Target, a bacterial SiaC family regulatory phosphoprotein domain-containing protein: MESLKIEGSHGAFFVPFVDFNANSGRCELSGESYLENTSEFYDKLLEWLETYMENIKKPIYFNIKLTYFNTSSSRAILDILNLLKSYEDDGGQIRVNWYYEEDDLDMEEEIEDYIFDTDLDINKKAF

Starting antibody Fv: VH: QVQLQESGPGLVKPSETLSLTCTVSGFPISFFPLHWVRQAPGKGLEWLGVILYDGTTYYNTPFTSRLTISVDTSKNQFSLKLSSVTAADTAVYYCARGKGLALAHWGQGTLVTVSS VL: EIVLTQSPDFQSVTPKEKVTITCRASQSVGDLLHWYQQKPDQSPKLLIKHISKLESGIPSRFSGSGSGTDFTLTINSLEAEDAATYYCQQLSNFPLTFGQGTKLEIK

The predicted pose of the binder on its target:
Amino acid sequence: MESLKIEGSHGAFFVPFVDFNANSGRCELSGESYLENTSEFYDKLLEWLETYMENIKKPIYFNIKLTYFNTSSSRAILDILNLLKSYEDDGGQIRVNWYYEEDDLDMEEEIEDYIFDTDLDINKKAF
Amino acid sequence: QVQLQESGPGLVKPSETLSLTCTVSGFPISFFPLHWVRQAPGKGLEWLGVILYDGTTYYNTPFTSRLTISVDTSKNQFSLKLSSVTAADTAVYYCARGKGLALAHWGQGTLVTVSS
Amino acid sequence: EIVLTQSPDFQSVTPKEKVTITCRASQSVGDLLHWYQQKPDQSPKLLIKHISKLESGIPSRFSGSGSGTDFTLTINSLEAEDAATYYCQQLSNFPLTFGQGTKLEIK
């Protein structure tokens, strides 16, 4: 399977940068997420991850560097985290790092809410 | 702590290029949108442009032919160049960091005077 | 380009009173409307993001409301330190635009 790379695009909407590497299992999601059609964008990411989990079955190193995301993006991110958790529950190996600002208390609370909702061990990386 | 600081010449001659640098600290420069805003004496705020985390730039319409914003990640700096300046470009120039489509962190501002 | 028109341009205000500033957009900006305070010789300071969310450290006497094209910044029980110029800002579409500003002075 091929790696997935989506360059951010900007206008009235903010599309995150995506770099999912099929050879290494390193996945990056960064920038700001404010999309007109959230499901169209994030379904591509979910499809890629499902294919990797089914066909390659190697570790996934998932790095989140989103500095802002709206409510519809928040739901799509939850779907990604639940998919990662299901892979771990099925014997897959995952490592999730979420980079956030030390003083961004709202983002820190959102990450804690994701940990609670998914039961996923998310490594909070303050900067 | 997040810090932004503008630097550059306070006086620029008409028809020359105004060149400013914003030095940032307390965050990875490539994680956030980086903006320039100016304010002429006694006037309101005027957005000049932004450079995004992937290097893409958007400029305010009056400046599209004169403005260049660039980033140097190795120096934790981003810069503004405004060519062919006139007295109308006399202003306090601010750099600012974007987050959530708002500007939460600003430099202290630097006055640039365009005069012979 | 989305034009933001504030009202009033200037207001002389009395401490302890309620002050209301409006911002009207030339087209809908969704929830991407923000408010800034700028005191003399200072950088702008973000007060309210996304219509109504107070930035950390901003006193609760400040509030924001509105939707679509009509937005309001309210100062409930004005204090002397609130004398400043206030700007609304959108980034629903590029270019980023500010309102023309509303200057508040204490009587």

Residues are numbered sequentially along each chain. Antibody residues carry VH or VL, and unprefixed residues are the target's. The site spans a loop around H10, the aromatics F14, Y34 and Y68, the acids E32, E101 and D104, and a strand surface bearing K65 and F127. All structures and outcomes here are computed, and none has been confirmed by experiment. Each step mutates the parent, the best design so far.

## Step 1

Q: VH P28 rests on F127, VH D54 grazes G8, and VL F94 meets G11 and F14. What do VH P28L, VH D54Y and VL F94Y do?

A: The variant ranks far lower. It cannot be placed reliably on the target, so contacts offer no explanation.

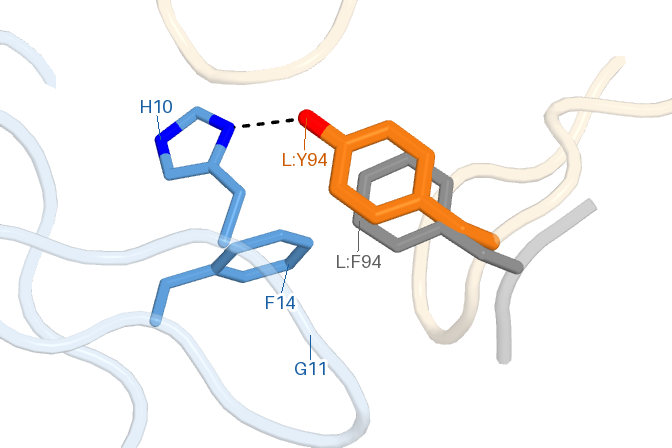
VL F94Y by H10, G11 and F14, with the old side chain gray, the new one orange and the target blue. Here and below, any dashes link polar atoms that lie close in one sampled model; some don't hold up in repeat predictions, and the text doesn't count them.

## Step 2

Q: VH F31 touches K65 and F127, VH F32 touches T67, E101 and F127, and VH Y53 meets G31. How do VH F31Y, VH F32T and VH Y53I fare?

A: They are predicted to be very damaging, and the pose becomes uncertain. Losing the VH F32 ring may contribute.

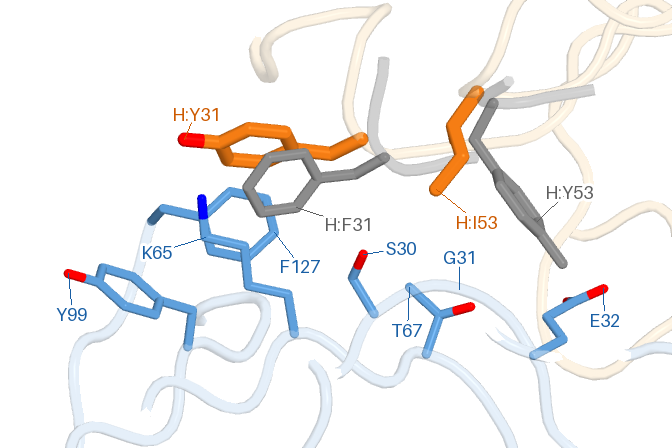
VH Y53I and VH F31Y near G31, K65 and F127.

## Step 3

Q: VH P28 and VH F31 share F127, while VH Y58 hydrogen-bonds to the H10 backbone. What about VH P28Y, VH F31L and VH Y58Q?

A: Predicted affinity is much lower. With no dependable pose, the cause stays open.

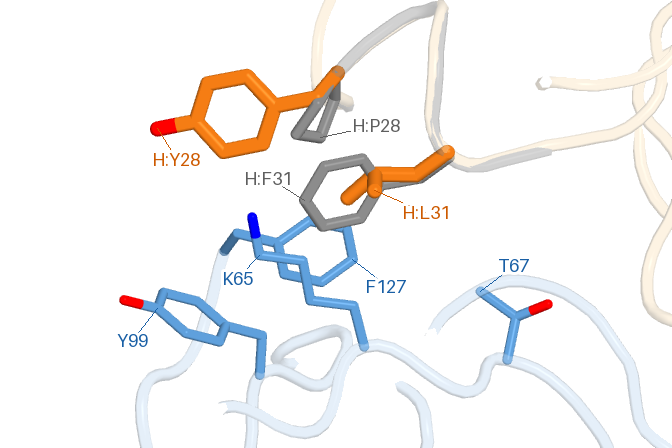
VH F31L and VH P28Y, overlaid on the parent's pose, near K65, Y99 and F127.

## Step 4

Q: VH F31 lies against K65 and F127, and VL G30 has no stable contact. What follows from VH F31W and VL G30R?

A: The pair ranks higher and becomes the parent. The tryptophan keeps the same partners, and the arginine reaches F13. A broader ring, the added contact or both could be responsible.

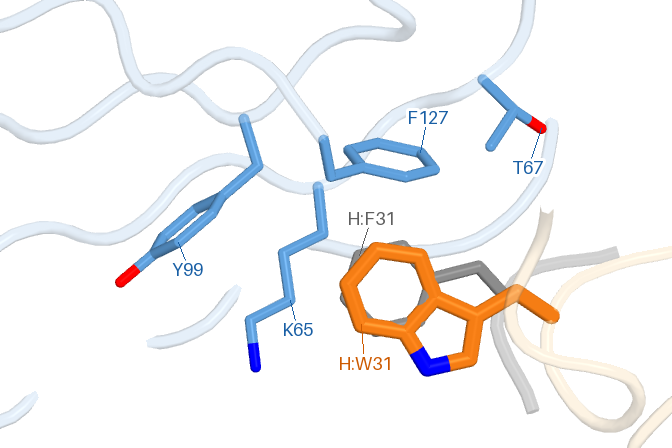
VH F31W beside K65, T67, Y99 and F127.

## Step 5

Q: The VH G100 backbone hydrogen-bonds to E32, and VL S92 brushes A12. What happens with VH G100M and VL S92M?

A: Predicted affinity is lower. VH M100 keeps the bond and contacts F14, Y34 and Y68, while VL M92 stays marginal. However, VH L101 leaves Y34 and VH Y53 loses a bond to the V15 backbone, suggesting that added bulk displaces existing contacts.

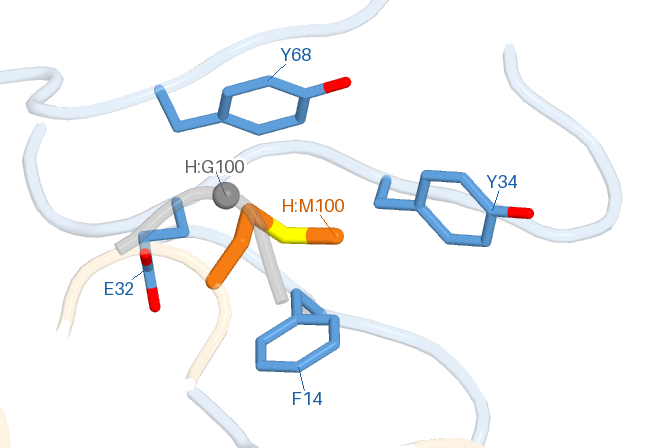
VH G100M among F14, E32, Y34 and Y68.

## Step 6

Q: VH L101 sits against F14 and Y34. What does VH L101G do?

A: It is predicted to be highly advantageous and is carried forward. Glycine hardly reaches F14, but VL L32 now meets that ring and VL D31 meets Y34. Removing the leucine probably lets VL settle closer.

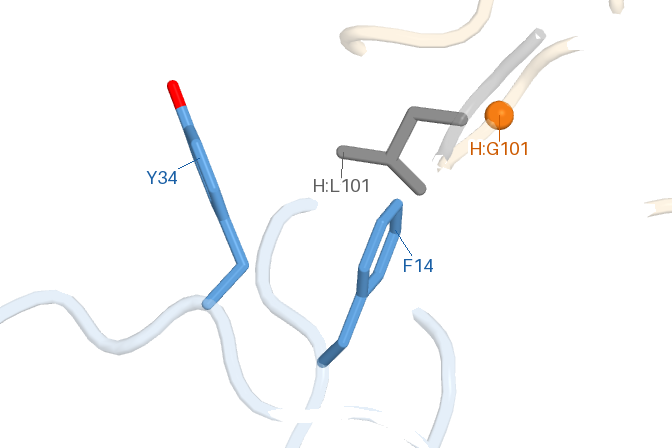
VH L101G next to F14 and Y34.

## Step 7

Q: VH Y53 now touches H10, VH G100 bonds to E32, and VL L32 meets F14 and Y34. How do VH Y53G, VH G100S and VL L32F compare?

A: They rank far below the parent. VH G53 leaves H10, the serine adds Y68, and the phenylalanine keeps leucine's partners. VL R30, VL D31 and VL H50 lose F13, Y34 and Y68 respectively, perhaps through renewed crowding.

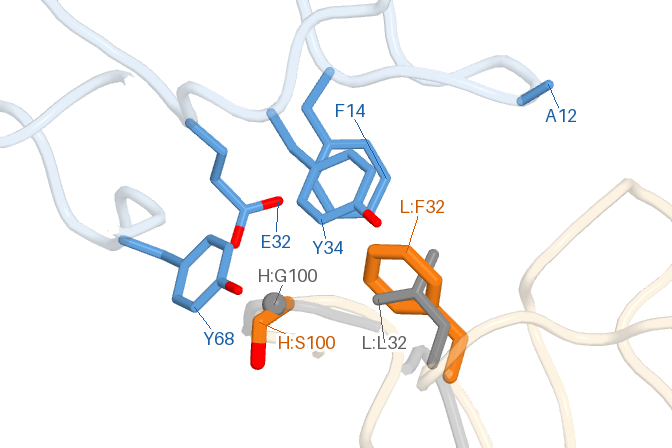
VH G100S and VL L32F with F14, E32, Y34 and Y68.

## Step 8

Q: VH R97 forms a salt bridge with E101, VH K99 pairs with E101 and D104, and VL F94 touches G11. What comes of VH R97Q, VH K99S and VL F94L?

A: Predicted affinity is far lower. The salt bridges vanish and the new side chains only skim the target. Removing positive charge from an acidic patch is the likeliest cause, though it is not tested alone.

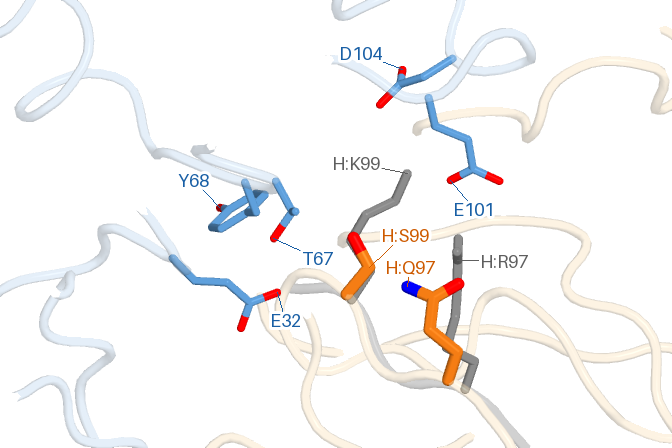
VH K99S and VH R97Q near T67, E101 and D104.

## Step 9

Q: VH P28 contacts F127, VH P33 grazes H10, and VH L52 leans on H10. What is the effect of VH P28I, VH P33Q and VH L52H?

A: The set is predicted to be strongly damaging. Isoleucine keeps F127, and both polar newcomers hydrogen-bond to H10. Yet VH F32 loses F127 and VL L32 loses F14, so the new bonds may not repay the lost packing.

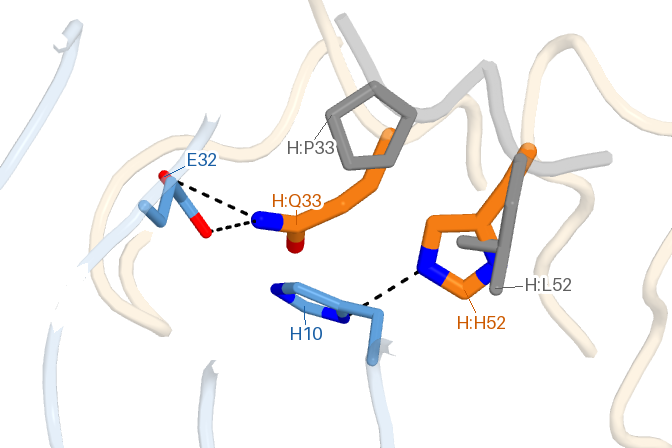
VH P33Q and VH L52H by H10 and E32.

## Step 10

Q: VH W31 spans K65, Y99 and F127, and VL L32 touches F14 and Y34. Where do VH W31L and VL L32W lead?

A: To a much lower rank. VH L31 misses Y99, and although VL W32 hydrogen-bonds to Y34, VL D31 loses that residue. The first replacement may be too small, the second too large, or both.

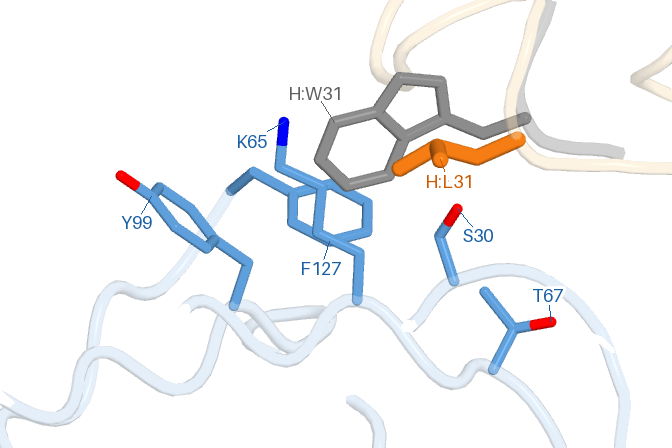
VH W31L facing K65, Y99 and F127.

## Step 11

Q: VH F32 lies among T67, E101 and F127. How does VH F32K fare?

A: It ranks far lower, with no trustworthy pose. Lysine could in principle pair with E101, but this single mutation suggests that the phenyl ring's packing matters more.

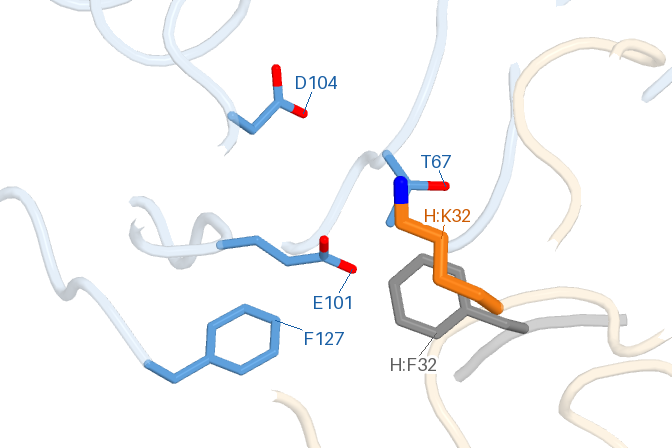
VH F32K near T67, E101, D104 and F127.

## Step 12

Q: VH F32 has those same partners, VH P33 skims H10, and framework residue VL K49 skims D106. What about VH F32W, VH P33D and VL K49R?

A: Predicted affinity is much lower. The aspartate bonds to H10, and the arginine finds no lasting partner. VH W32 and VH P28 lose F127, and VH W31 loses Y99, possibly because the larger ring disrupts this cluster.

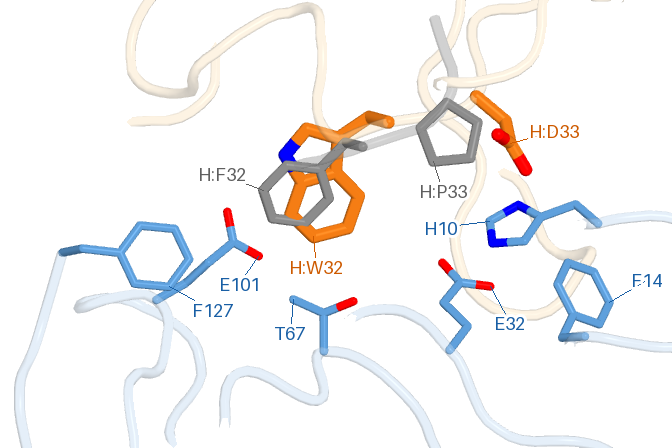
VH F32W and VH P33D with H10, T67, E101 and F127.

## Step 13

Q: VH D54 brushes G8, while VH L103 and VL L91 make no persistent contact. What do VH D54N, VH L103F and VL L91H bring?

A: They are predicted to be advantageous and join the parent. VL H91 meets H10 and F14, VH N54 grazes E7 and G8, and VH F103 stays off the target. The histidine's packing may help, as may removing a negative charge near E7.

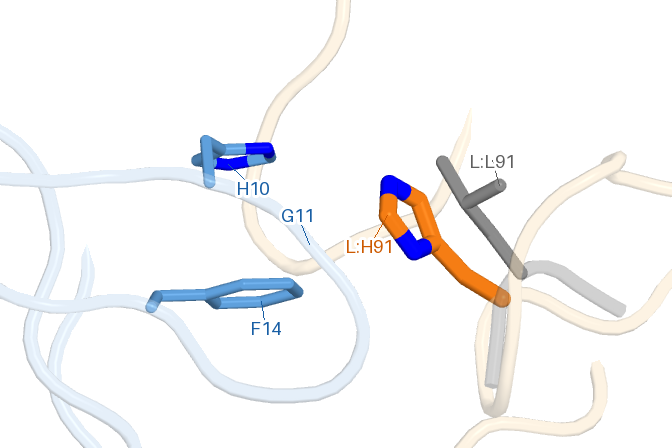
VL L91H beside H10, G11 and F14.

## Step 14

Q: VH P28 rests on F127, VH Y58 grazes S9 and H10, and VL H91 meets H10 and F14. How do VH P28R, VH Y58F and VL H91Y compare?

A: The variant ranks far lower. VL Y91 adds a hydrogen bond to H10 and VH F58 stays peripheral, but VH R28 leaves F127. That lost packing is a plausible cause.

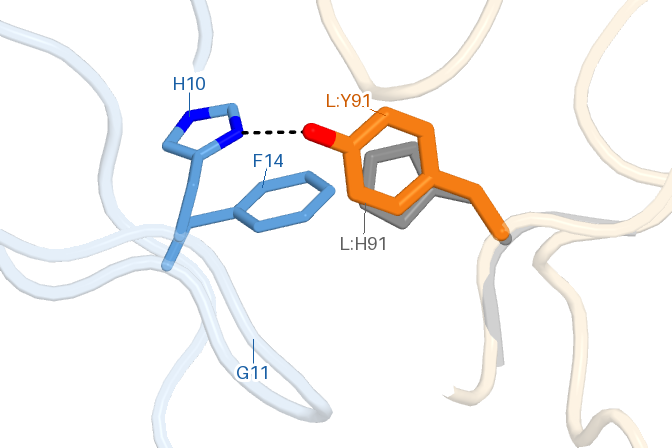
VL H91Y against H10, G11 and F14.

## Step 15

Q: VH Y53 touches G31, VH Y58 skims S9 and H10, and VL F94 covers H10 and G11. What happens with VH Y53P, VH Y58P and VL F94Y?

A: Predicted affinity is higher, and the mutations are kept. Neither proline holds a contact, while VL Y94 retains its packing and hydrogen-bonds to the H10 backbone. That bond may explain the gain. If so, the loss in step 1, which also includes VL F94Y, reflects its companion mutations or the different parent.

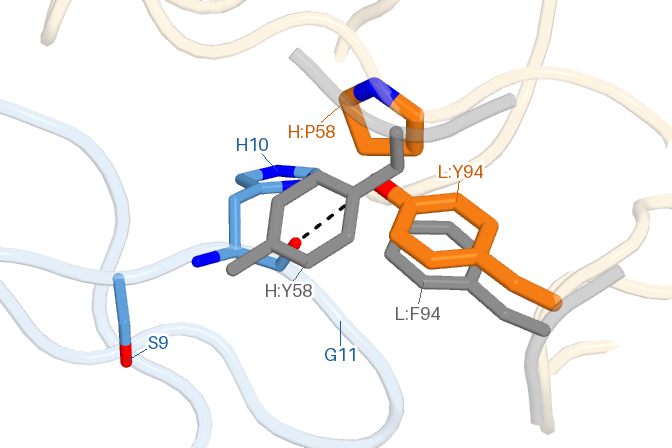
VL F94Y and VH Y58P along S9, H10 and G11.

## The resulting design

Step 15 gives the best design overall, ranking far higher than the start: VH: QVQLQESGPGLVKPSETLSLTCTVSGFPISWFPLHWVRQAPGKGLEWLGVILPNGTTPYNTPFTSRLTISVDTSKNQFSLKLSSVTAADTAVYYCARGKGGAFAHWGQGTLVTVSS VL: EIVLTQSPDFQSVTPKEKVTITCRASQSVRDLLHWYQQKPDQSPKLLIKHISKLESGIPSRFSGSGSGTDFTLTINSLEAEDAATYYCQQHSNYPLTFGQGTKLEIK

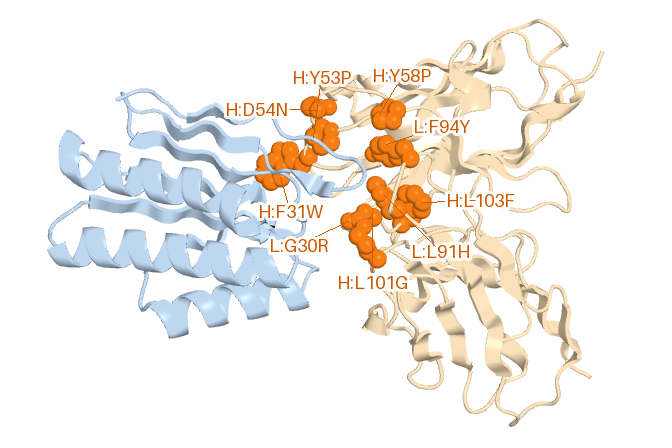
The final complex, with the target pale blue, the binder pale orange and side chains that differ from the start as orange spheres.

On the strand surface, the predictions favor ring packing: VH P28 and VH F32 on F127, with a broad aromatic at VH 31 that also reaches K65 and Y99. They favor positive side chains at VH 97 and VH 99, facing E101 and D104.

Near F14 and Y34, they favor glycines at VH 100 and VH 101, which appear to leave room for VL D31 and VL L32, alongside VL R30 on F13. Polar rings, VL H91 and VL Y94, suit F14 and the H10 loop.

Only VH L101G and VH F32K are tested alone, so the other preferences are less certain. The predictions argue against replacing VH F32, neutralizing the basic pair, crowding F14 and Y34, or trading established packing for extra hydrogen bonds.